Client: The target is a DUF982 domain-containing protein from Labrys.

Target sequence: MHVHIWSSPVRLKNGAGQPRIIATTEEAANFLLLNWPIETGEKFVEARRACLDVVNGIRPPDDARQAFIDACEEAGLSVVS

Starting nanobody, numbered sequentially along the chain: QVQLQESGGGLVQAGGSLRLSCAAAGRTSSIILMGWFRQAPGKEREFVGTMWSKTGAIYYADSVKGRFIISRDNAKNTVYLQMNSLKPEDTAVYYCAAVAFTGGPGDVPLYWGQGTQVTVSS

Computed backbone of the complex, before any changes:
Amino acid sequence: MHVHIWSSPVRLKNGAGQPRIIATTEEAANFLLLNWPIETGEKFVEARRACLDVVNGIRPPDDARQAFIDACEEAGLSVVS
Amino acid sequence: QVQLQESGGGLVQAGGSLRLSCAAAGRTSSIILMGWFRQAPGKEREFVGTMWSKTGAIYYADSVKGRFIISRDNAKNTVYLQMNSLKPEDTAVYYCAAVAFTGGPGDVPLYWGQGTQVTVSS
């Protein structure tokens, strides 16, 4: 069983006072697939695809990390790190 | 289409246990992950945990790690949430969710159950 851990986590400011920390592809995919703040977006679609490709073993985990950051910026989410 | 039905909610004393079930029906072969969320009164819906169909990977929120256990019965297309050492702060409506993949880019529909109430009394 492999967890697709990123080289460093992504920290999001979520407005509730505590940052959300995303460190794996599966966590990012959970966020993208289950409760994303916008309904459309090129980076949103690419991030979902990248995460699924990583989970399927086709792409390296950090590809999903970068795609997730790009999707966060597209959606107006503040990436702290 | 996928339909999700939760069961097993109820009232329990702090320190007790409950087991929730989520039965999936319909096009269940397209499901790529199933999971649990919860929403307490006046709060945003909170991630509890998920199980990925292909990898078997299970992810828990920090607030439930070590107390909650996700498991699956493939023969019944059912995912379970075993909740142990329950605390009053676990009081919420618990929702089952599933993500399906239908083969196209961005074609990953999300399905929700109706929710089941869990109340933990002190």

Consultant: Every structure and outcome here is a computed prediction, with no experiment to confirm it.

Client: The first trial makes W52Y and G106S in the binder. W52, in CDR2, lies against target E26, A29, L52 and V55 and hydrogen-bonds to N30; G106, in CDR3, has no consistent contact. Does the variant gain or lose affinity?

Consultant: It loses predicted affinity, and no reliable binding arrangement emerges. Shrinking such a well-connected ring is the likelier cause, but this pair cannot establish that.

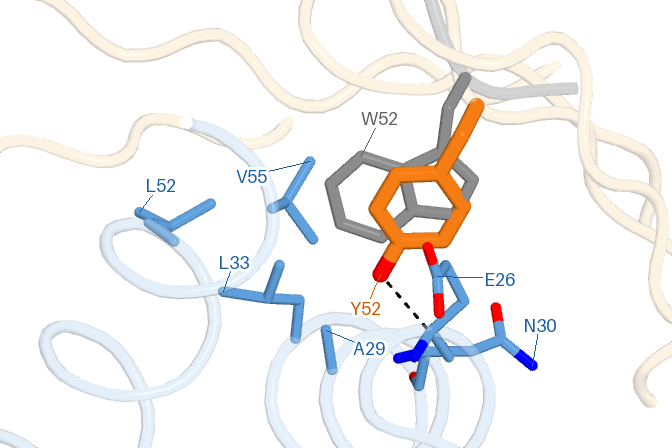
W52Y near target E26, A29, N30, L33, L52 and V55, with the old side chain gray, the new one orange and target residues blue. Only one of the repeated predictions is pictured each time, with dashes for its possible hydrogen bonds; the discussion ignores those that don't recur across predictions.

Client: Tell me if G56W with V108Q compromises binding. Binder G56 grazes target M1, and V108 rests on target L33.

Consultant: No, predicted binding is intact. W56 still only grazes M1, while Q108 touches target L33 and L52 and hydrogen-bonds to R48. Those additions may merely offset the cost of partly burying a polar group. We keep the starting design.

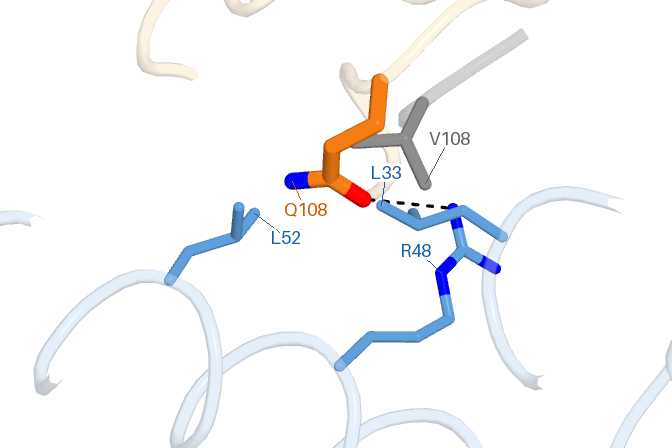
V108Q with target L33, R48 and L52.

Client: Binder T55, in CDR2, just brushes target M1. Rate T55S: helps, hurts, or neutral?

Consultant: Neutral, by prediction, so it isn't adopted. Serine lightly touches target M1, H2 and E26, suggesting that threonine's methyl group contributes little here.

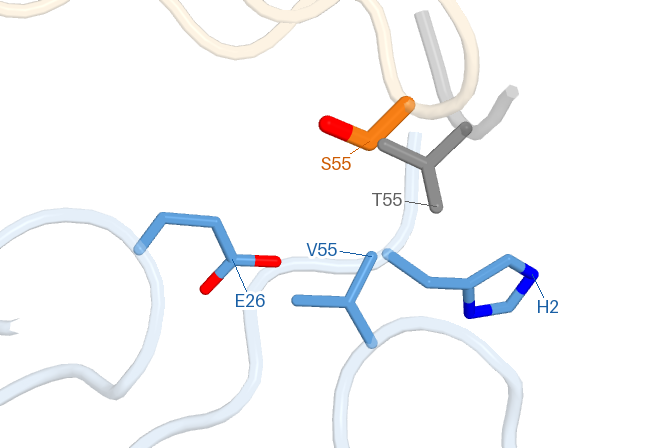
T55S with target H2, E26 and V55.

Client: What happens if we go with I32E and K54Y? Binder I32, in CDR1, sits against target L52, and K54 skims target N56.

Consultant: Predicted binding gets weaker, and the binder's placement becomes uncertain. A charge beside leucine could be costly, though the tyrosine may also be responsible.

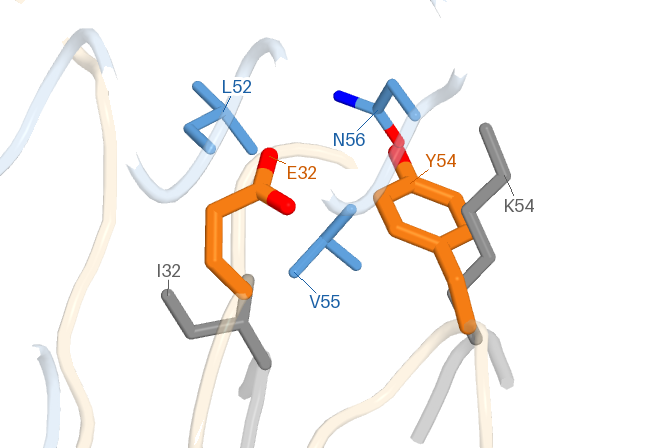
K54Y and I32E with target L52, V55 and N56.

Client: Could Y59N with V99I give a tighter hold? Binder Y59, in CDR2, lies along target E26 and E27; V99, in CDR3, meets target L33.

Consultant: No, a looser hold is predicted, with no trustworthy arrangement. Losing the ring or crowding target L33 could each explain it.

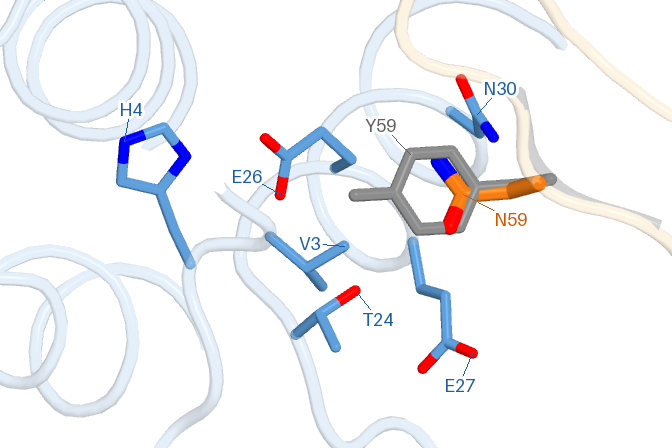
Y59N laid onto the earlier design's pose, near target T24, E26, E27 and N30.

Client: Could Y59D with L110E weaken the interaction? Besides Y59 on those glutamates, this changes binder L110, which brushes target L33 and L34.

Consultant: Yes, the prediction is weaker, and the docking is unresolved. Aspartate would face like charges and glutamate would approach leucines, so either may be unwelcome.

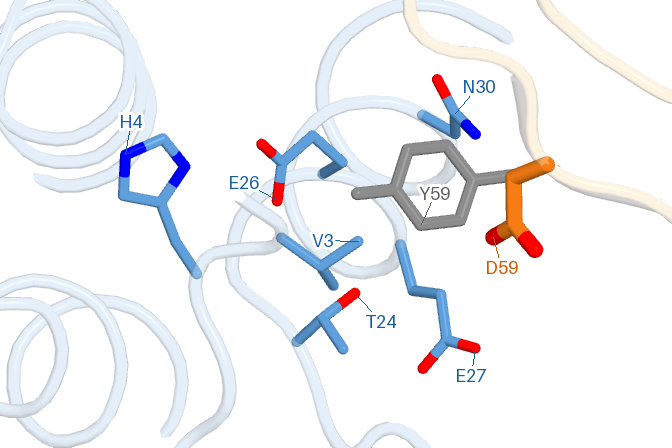
Y59D laid onto the earlier design's pose, near target T24, E26, E27 and N30.

Client: Take W52Y alone, replacing the tryptophan that spans target E26 to V55. Does it gain or lose affinity against the best design so far?

Consultant: It loses predicted affinity, again without a dependable placement, so this change is harmful by itself. Tyrosine probably cannot reproduce both the indole's broad surface and its hydrogen bond to target N30.

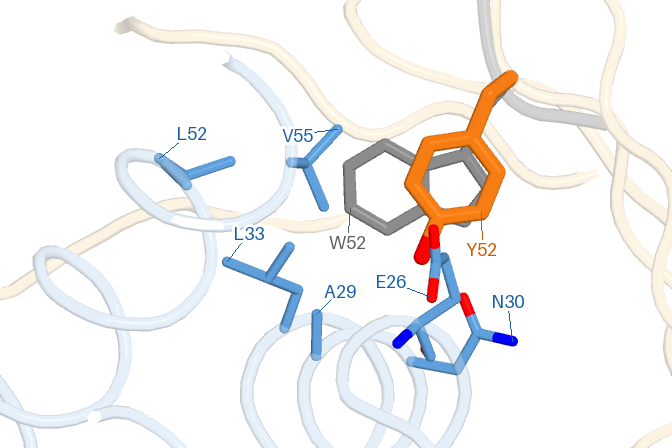
W52Y laid onto the earlier design's pose, near target E26, A29, N30, L52 and V55.

Client: Tell me if W52D with G56S compromises binding. They replace that same tryptophan and the glycine near target M1.

Consultant: Yes, predicted binding is compromised, and no clear complex forms. Aspartate removes the ring and brings negative charge toward target E26, a plausible cause, though serine's share is unknown.

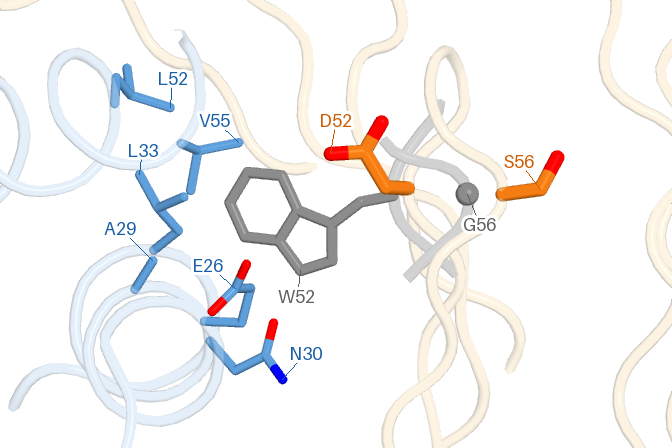
W52D and G56S laid onto the earlier design's pose, near target E26, A29, N30, L52 and V55.

Client: Rate W52R with K54E, changing the tryptophan beside target E26 and the lysine skimming target N56.

Consultant: It hurts in the prediction, leaving the binder's position in doubt. Arginine could in principle pair with E26, but the W52 trials together suggest that tryptophan's shape matters more. K54E may contribute too.

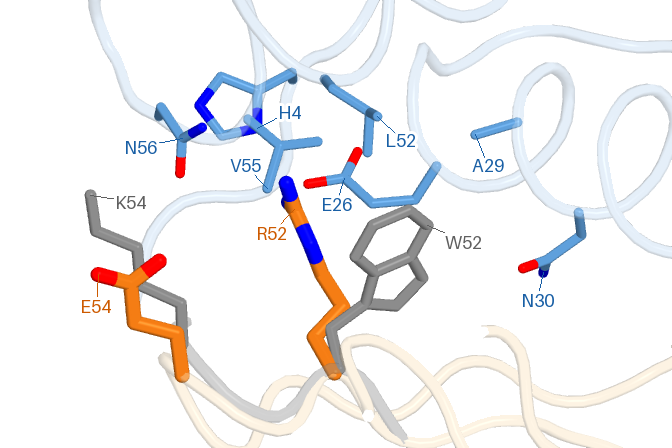
W52R and K54E laid onto the earlier design's pose, near target E26, N30, V55 and N56.

Client: What happens with L110S, at the CDR3 leucine that lightly touches target L33 and L34?

Consultant: Nothing really; predicted binding is roughly unchanged. Serine makes no lasting contact, so the leucine apparently adds little in this design.

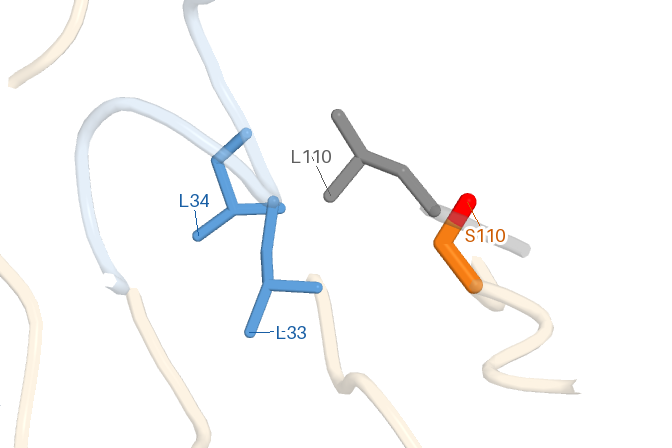
L110S with target L33 and L34.

Client: Could S29D with D107N tighten the hold? Neither binder residue, in CDR1 and CDR3 respectively, consistently reaches the target.

Consultant: No, the predicted hold stays similar. Both replacements remain out of contact, which probably explains it, although binder K54 now leans on target N56 and binder P105 on target R49. The starting design is still the best design so far.

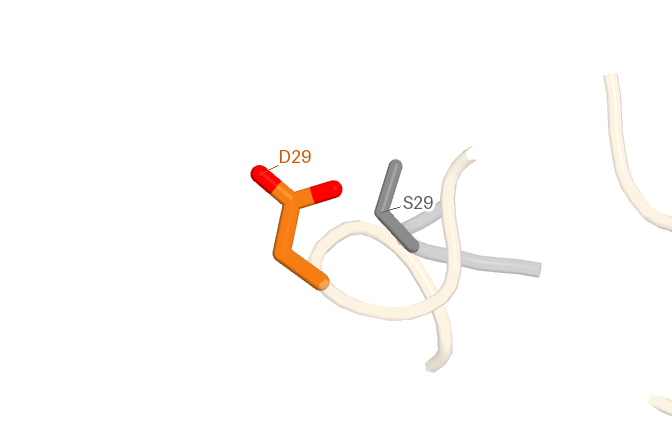
S29D, with no target residue close enough to be drawn.

Client: Could G106Y weaken the interaction? That CDR3 glycine has no regular partner on the target.

Consultant: Unlikely; it is predicted to strengthen it greatly. Y106 settles against target R49, L52 and D53 and hydrogen-bonds to D53, while binder W52 gives up target L52. The ring seems to cover unused helix surface, with its hydroxyl suited to the carboxylate. We carry this change forward.

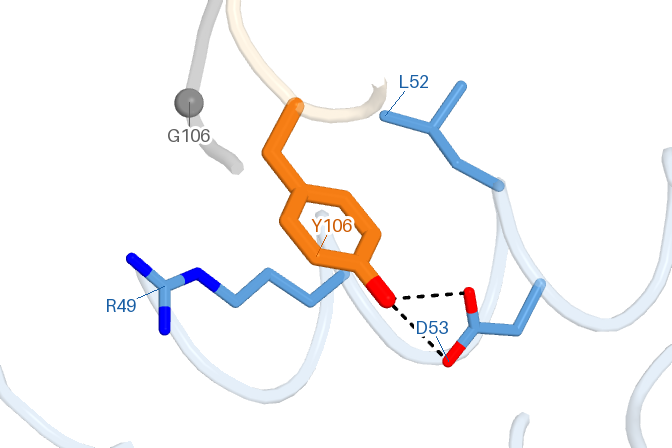
G106Y with target R49, L52 and D53, the old binder laid onto the new pose.

Client: In this design, binder T55 rests on target H2, and F101, in CDR3, grazes target N56. Does T55S with F101Y gain or lose affinity?

Consultant: It gains predicted affinity, and both changes stay. Y101 hydrogen-bonds to target N56, S55 rests on target V3, and binder W52 adds a hydrogen bond to target E26's backbone. The new hydroxyl is an appealing explanation, since T55S was neutral earlier, but the background differs and neither is isolated here.

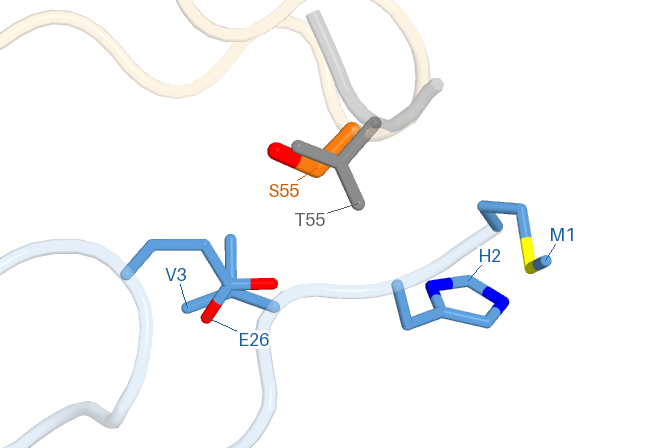
T55S with target M1, H2, V3 and E26.

Client: Tell me if Y106G compromises binding, removing the tyrosine from target R49, L52 and D53.

Consultant: Yes, predicted binding is severely compromised. Glycine only skims target V45, R48 and R49. Binder I32 and W52 pick up target L52, but W52 loses its hydrogen bonds and binder L33 leaves target L34. Y106 appears to steady the whole interface, and it stays.

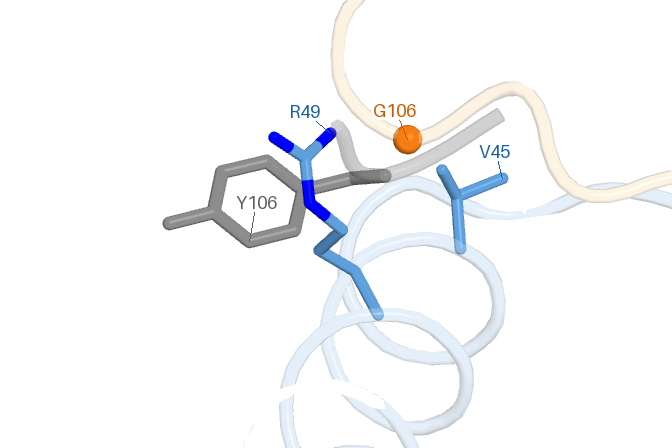
Y106G with target V45 and R49, the old binder laid onto the new pose.

Client: Rate L33F with A97V. Binder L33, in CDR1, touches target L34, while A97, at the base of CDR3, has no stable contact.

Consultant: It helps, by prediction, giving a new best design so far. F33 covers target L33 as well as L34, and V97 just reaches L34. Binder T50 nestles against target N30, though W52 loses its bond to target E26's backbone. Fuller coverage of the leucines probably helps, but the credit cannot be divided.

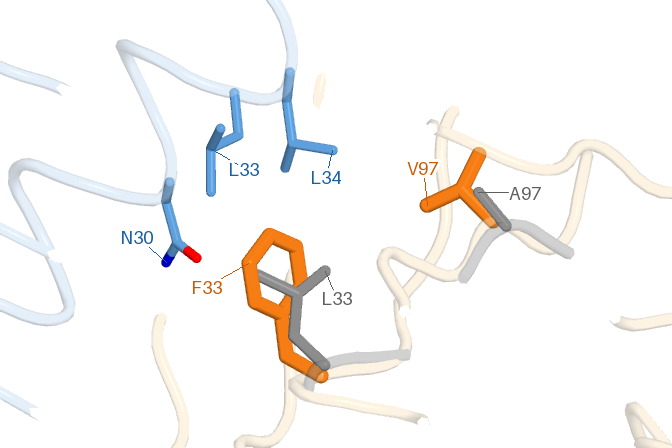
L33F and A97V with target N30, L33 and L34.

Client: What happens with S55T and P105F? Binder S55 now lies against target H2, and P105 brushes target L52.

Consultant: Predicted binding gets weaker. T55 touches target H2 and V3, while F105 finds no steady partner. The contacts don't explain the decline; losing proline might loosen the loop carrying Y106.

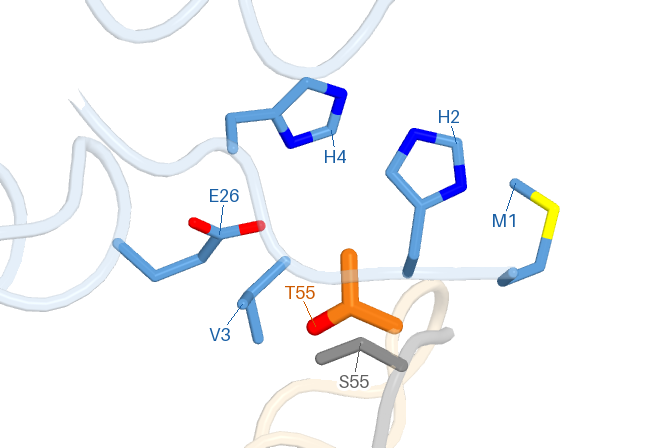
S55T with target M1, H2, V3, H4 and E26.

Client: Could S53K with Y59N tighten the hold? Binder S53 stays clear of the target, while Y59 lies along target E26 and E27 and now hydrogen-bonds to T24.

Consultant: No, the predicted hold is far looser. K53 finds no partner, and N59 only grazes target E27 and N30. Binder S55 and A57 gain contacts around target E26, but Y101 and Y106 lose their hydrogen bonds, suggesting that the binder shifts.

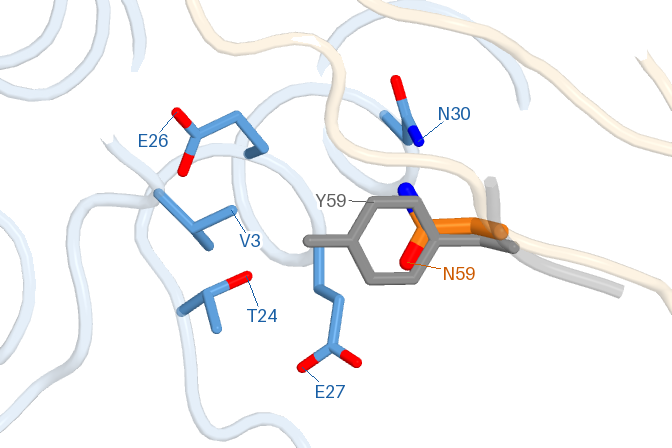
Y59N with target V3, T24, E26, E27 and N30.

Client: Could T50F with Y106F weaken the interaction? Binder T50, in CDR2, touches and hydrogen-bonds to target N30; Y106 lies on target R49, L52 and D53, bonding to D53.

Consultant: Yes, it is predicted to weaken it greatly, with no credible placement. Both changes remove a hydrogen-bonding hydroxyl, and F50 may also crowd N30. Their shares cannot be separated.

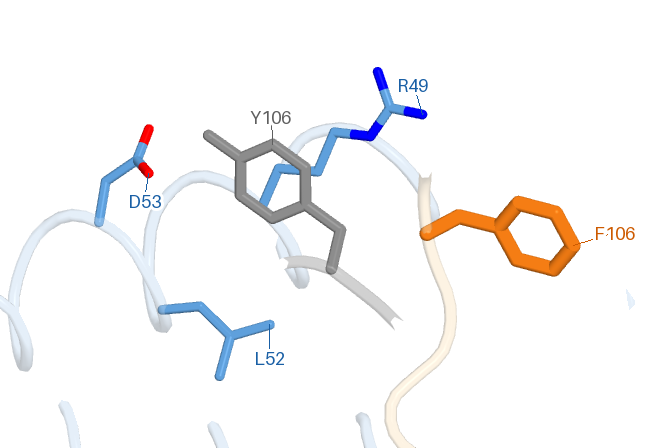
Y106F laid onto the earlier design's pose, near target R49, L52 and D53.

Client: Does Y59N alone gain or lose affinity, replacing the tyrosine on target T24, E26 and E27?

Consultant: It loses a great deal of predicted affinity. N59 retains only target E27. Binder S55 and A57 engage target E26 and Y101 meets target L52, but Y101 and Y106 again lose their hydrogen bonds. S53K is therefore unnecessary for such a loss; the long aromatic side chain probably keeps the binder aligned.

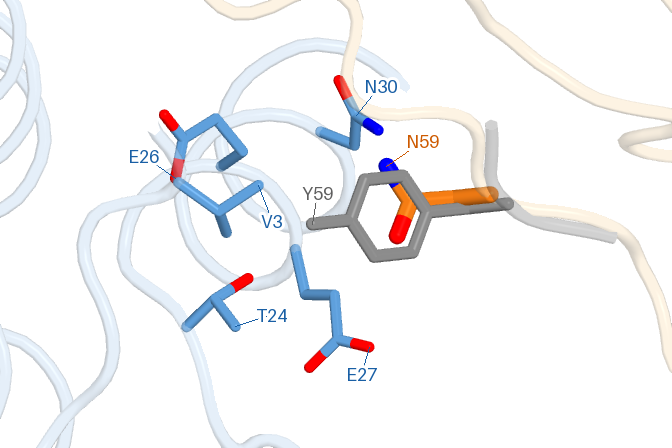
Y59N with target V3, T24, E26, E27 and N30.

Client: Which design is best overall?

Consultant: The one carrying L33F, T55S, A97V, F101Y and Y106 in place of G106. Its predicted binding is far better than the start's, with a confidently modelled interface.

Final sequence: QVQLQESGGGLVQAGGSLRLSCAAAGRTSSIIFMGWFRQAPGKEREFVGTMWSKSGAIYYADSVKGRFIISRDNAKNTVYLQMNSLKPEDTAVYYCVAVAYTGGPYDVPLYWGQGTQVTVSS

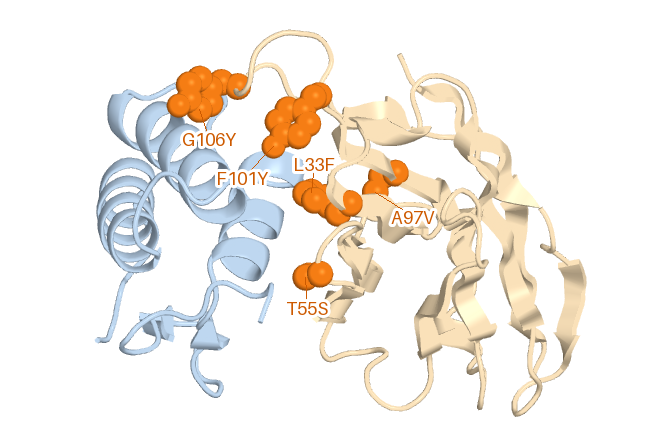
The whole final complex, target pale blue and binder pale orange, with side chains that differ from the start as orange spheres.

Client: What does this target want from a binder?

Consultant: The predictions favor large aromatic side chains that also hydrogen-bond. The clearest cases are binder W52 over target E26, A29, N30 and V55, Y59 along target T24, E26 and E27, and Y106 against target R49, L52 and D53.

Less certain, because their changes come in pairs, are a small hydroxyl-bearing residue at binder position 50 for target N30, and tyrosine at 101 for target N56. The target's L33 and L34 appear to suit hydrophobic cover, supplied by binder F33, V99 and L110 and framework F37 and F47. Binder positions 108 and 110 tolerate some polar replacements in the starting design.

The predictions argue against replacing W52, shortening Y59 or removing Y106. More tentatively, avoid negative charge facing the target's glutamates or leucines, and extra bulk at binder position 50.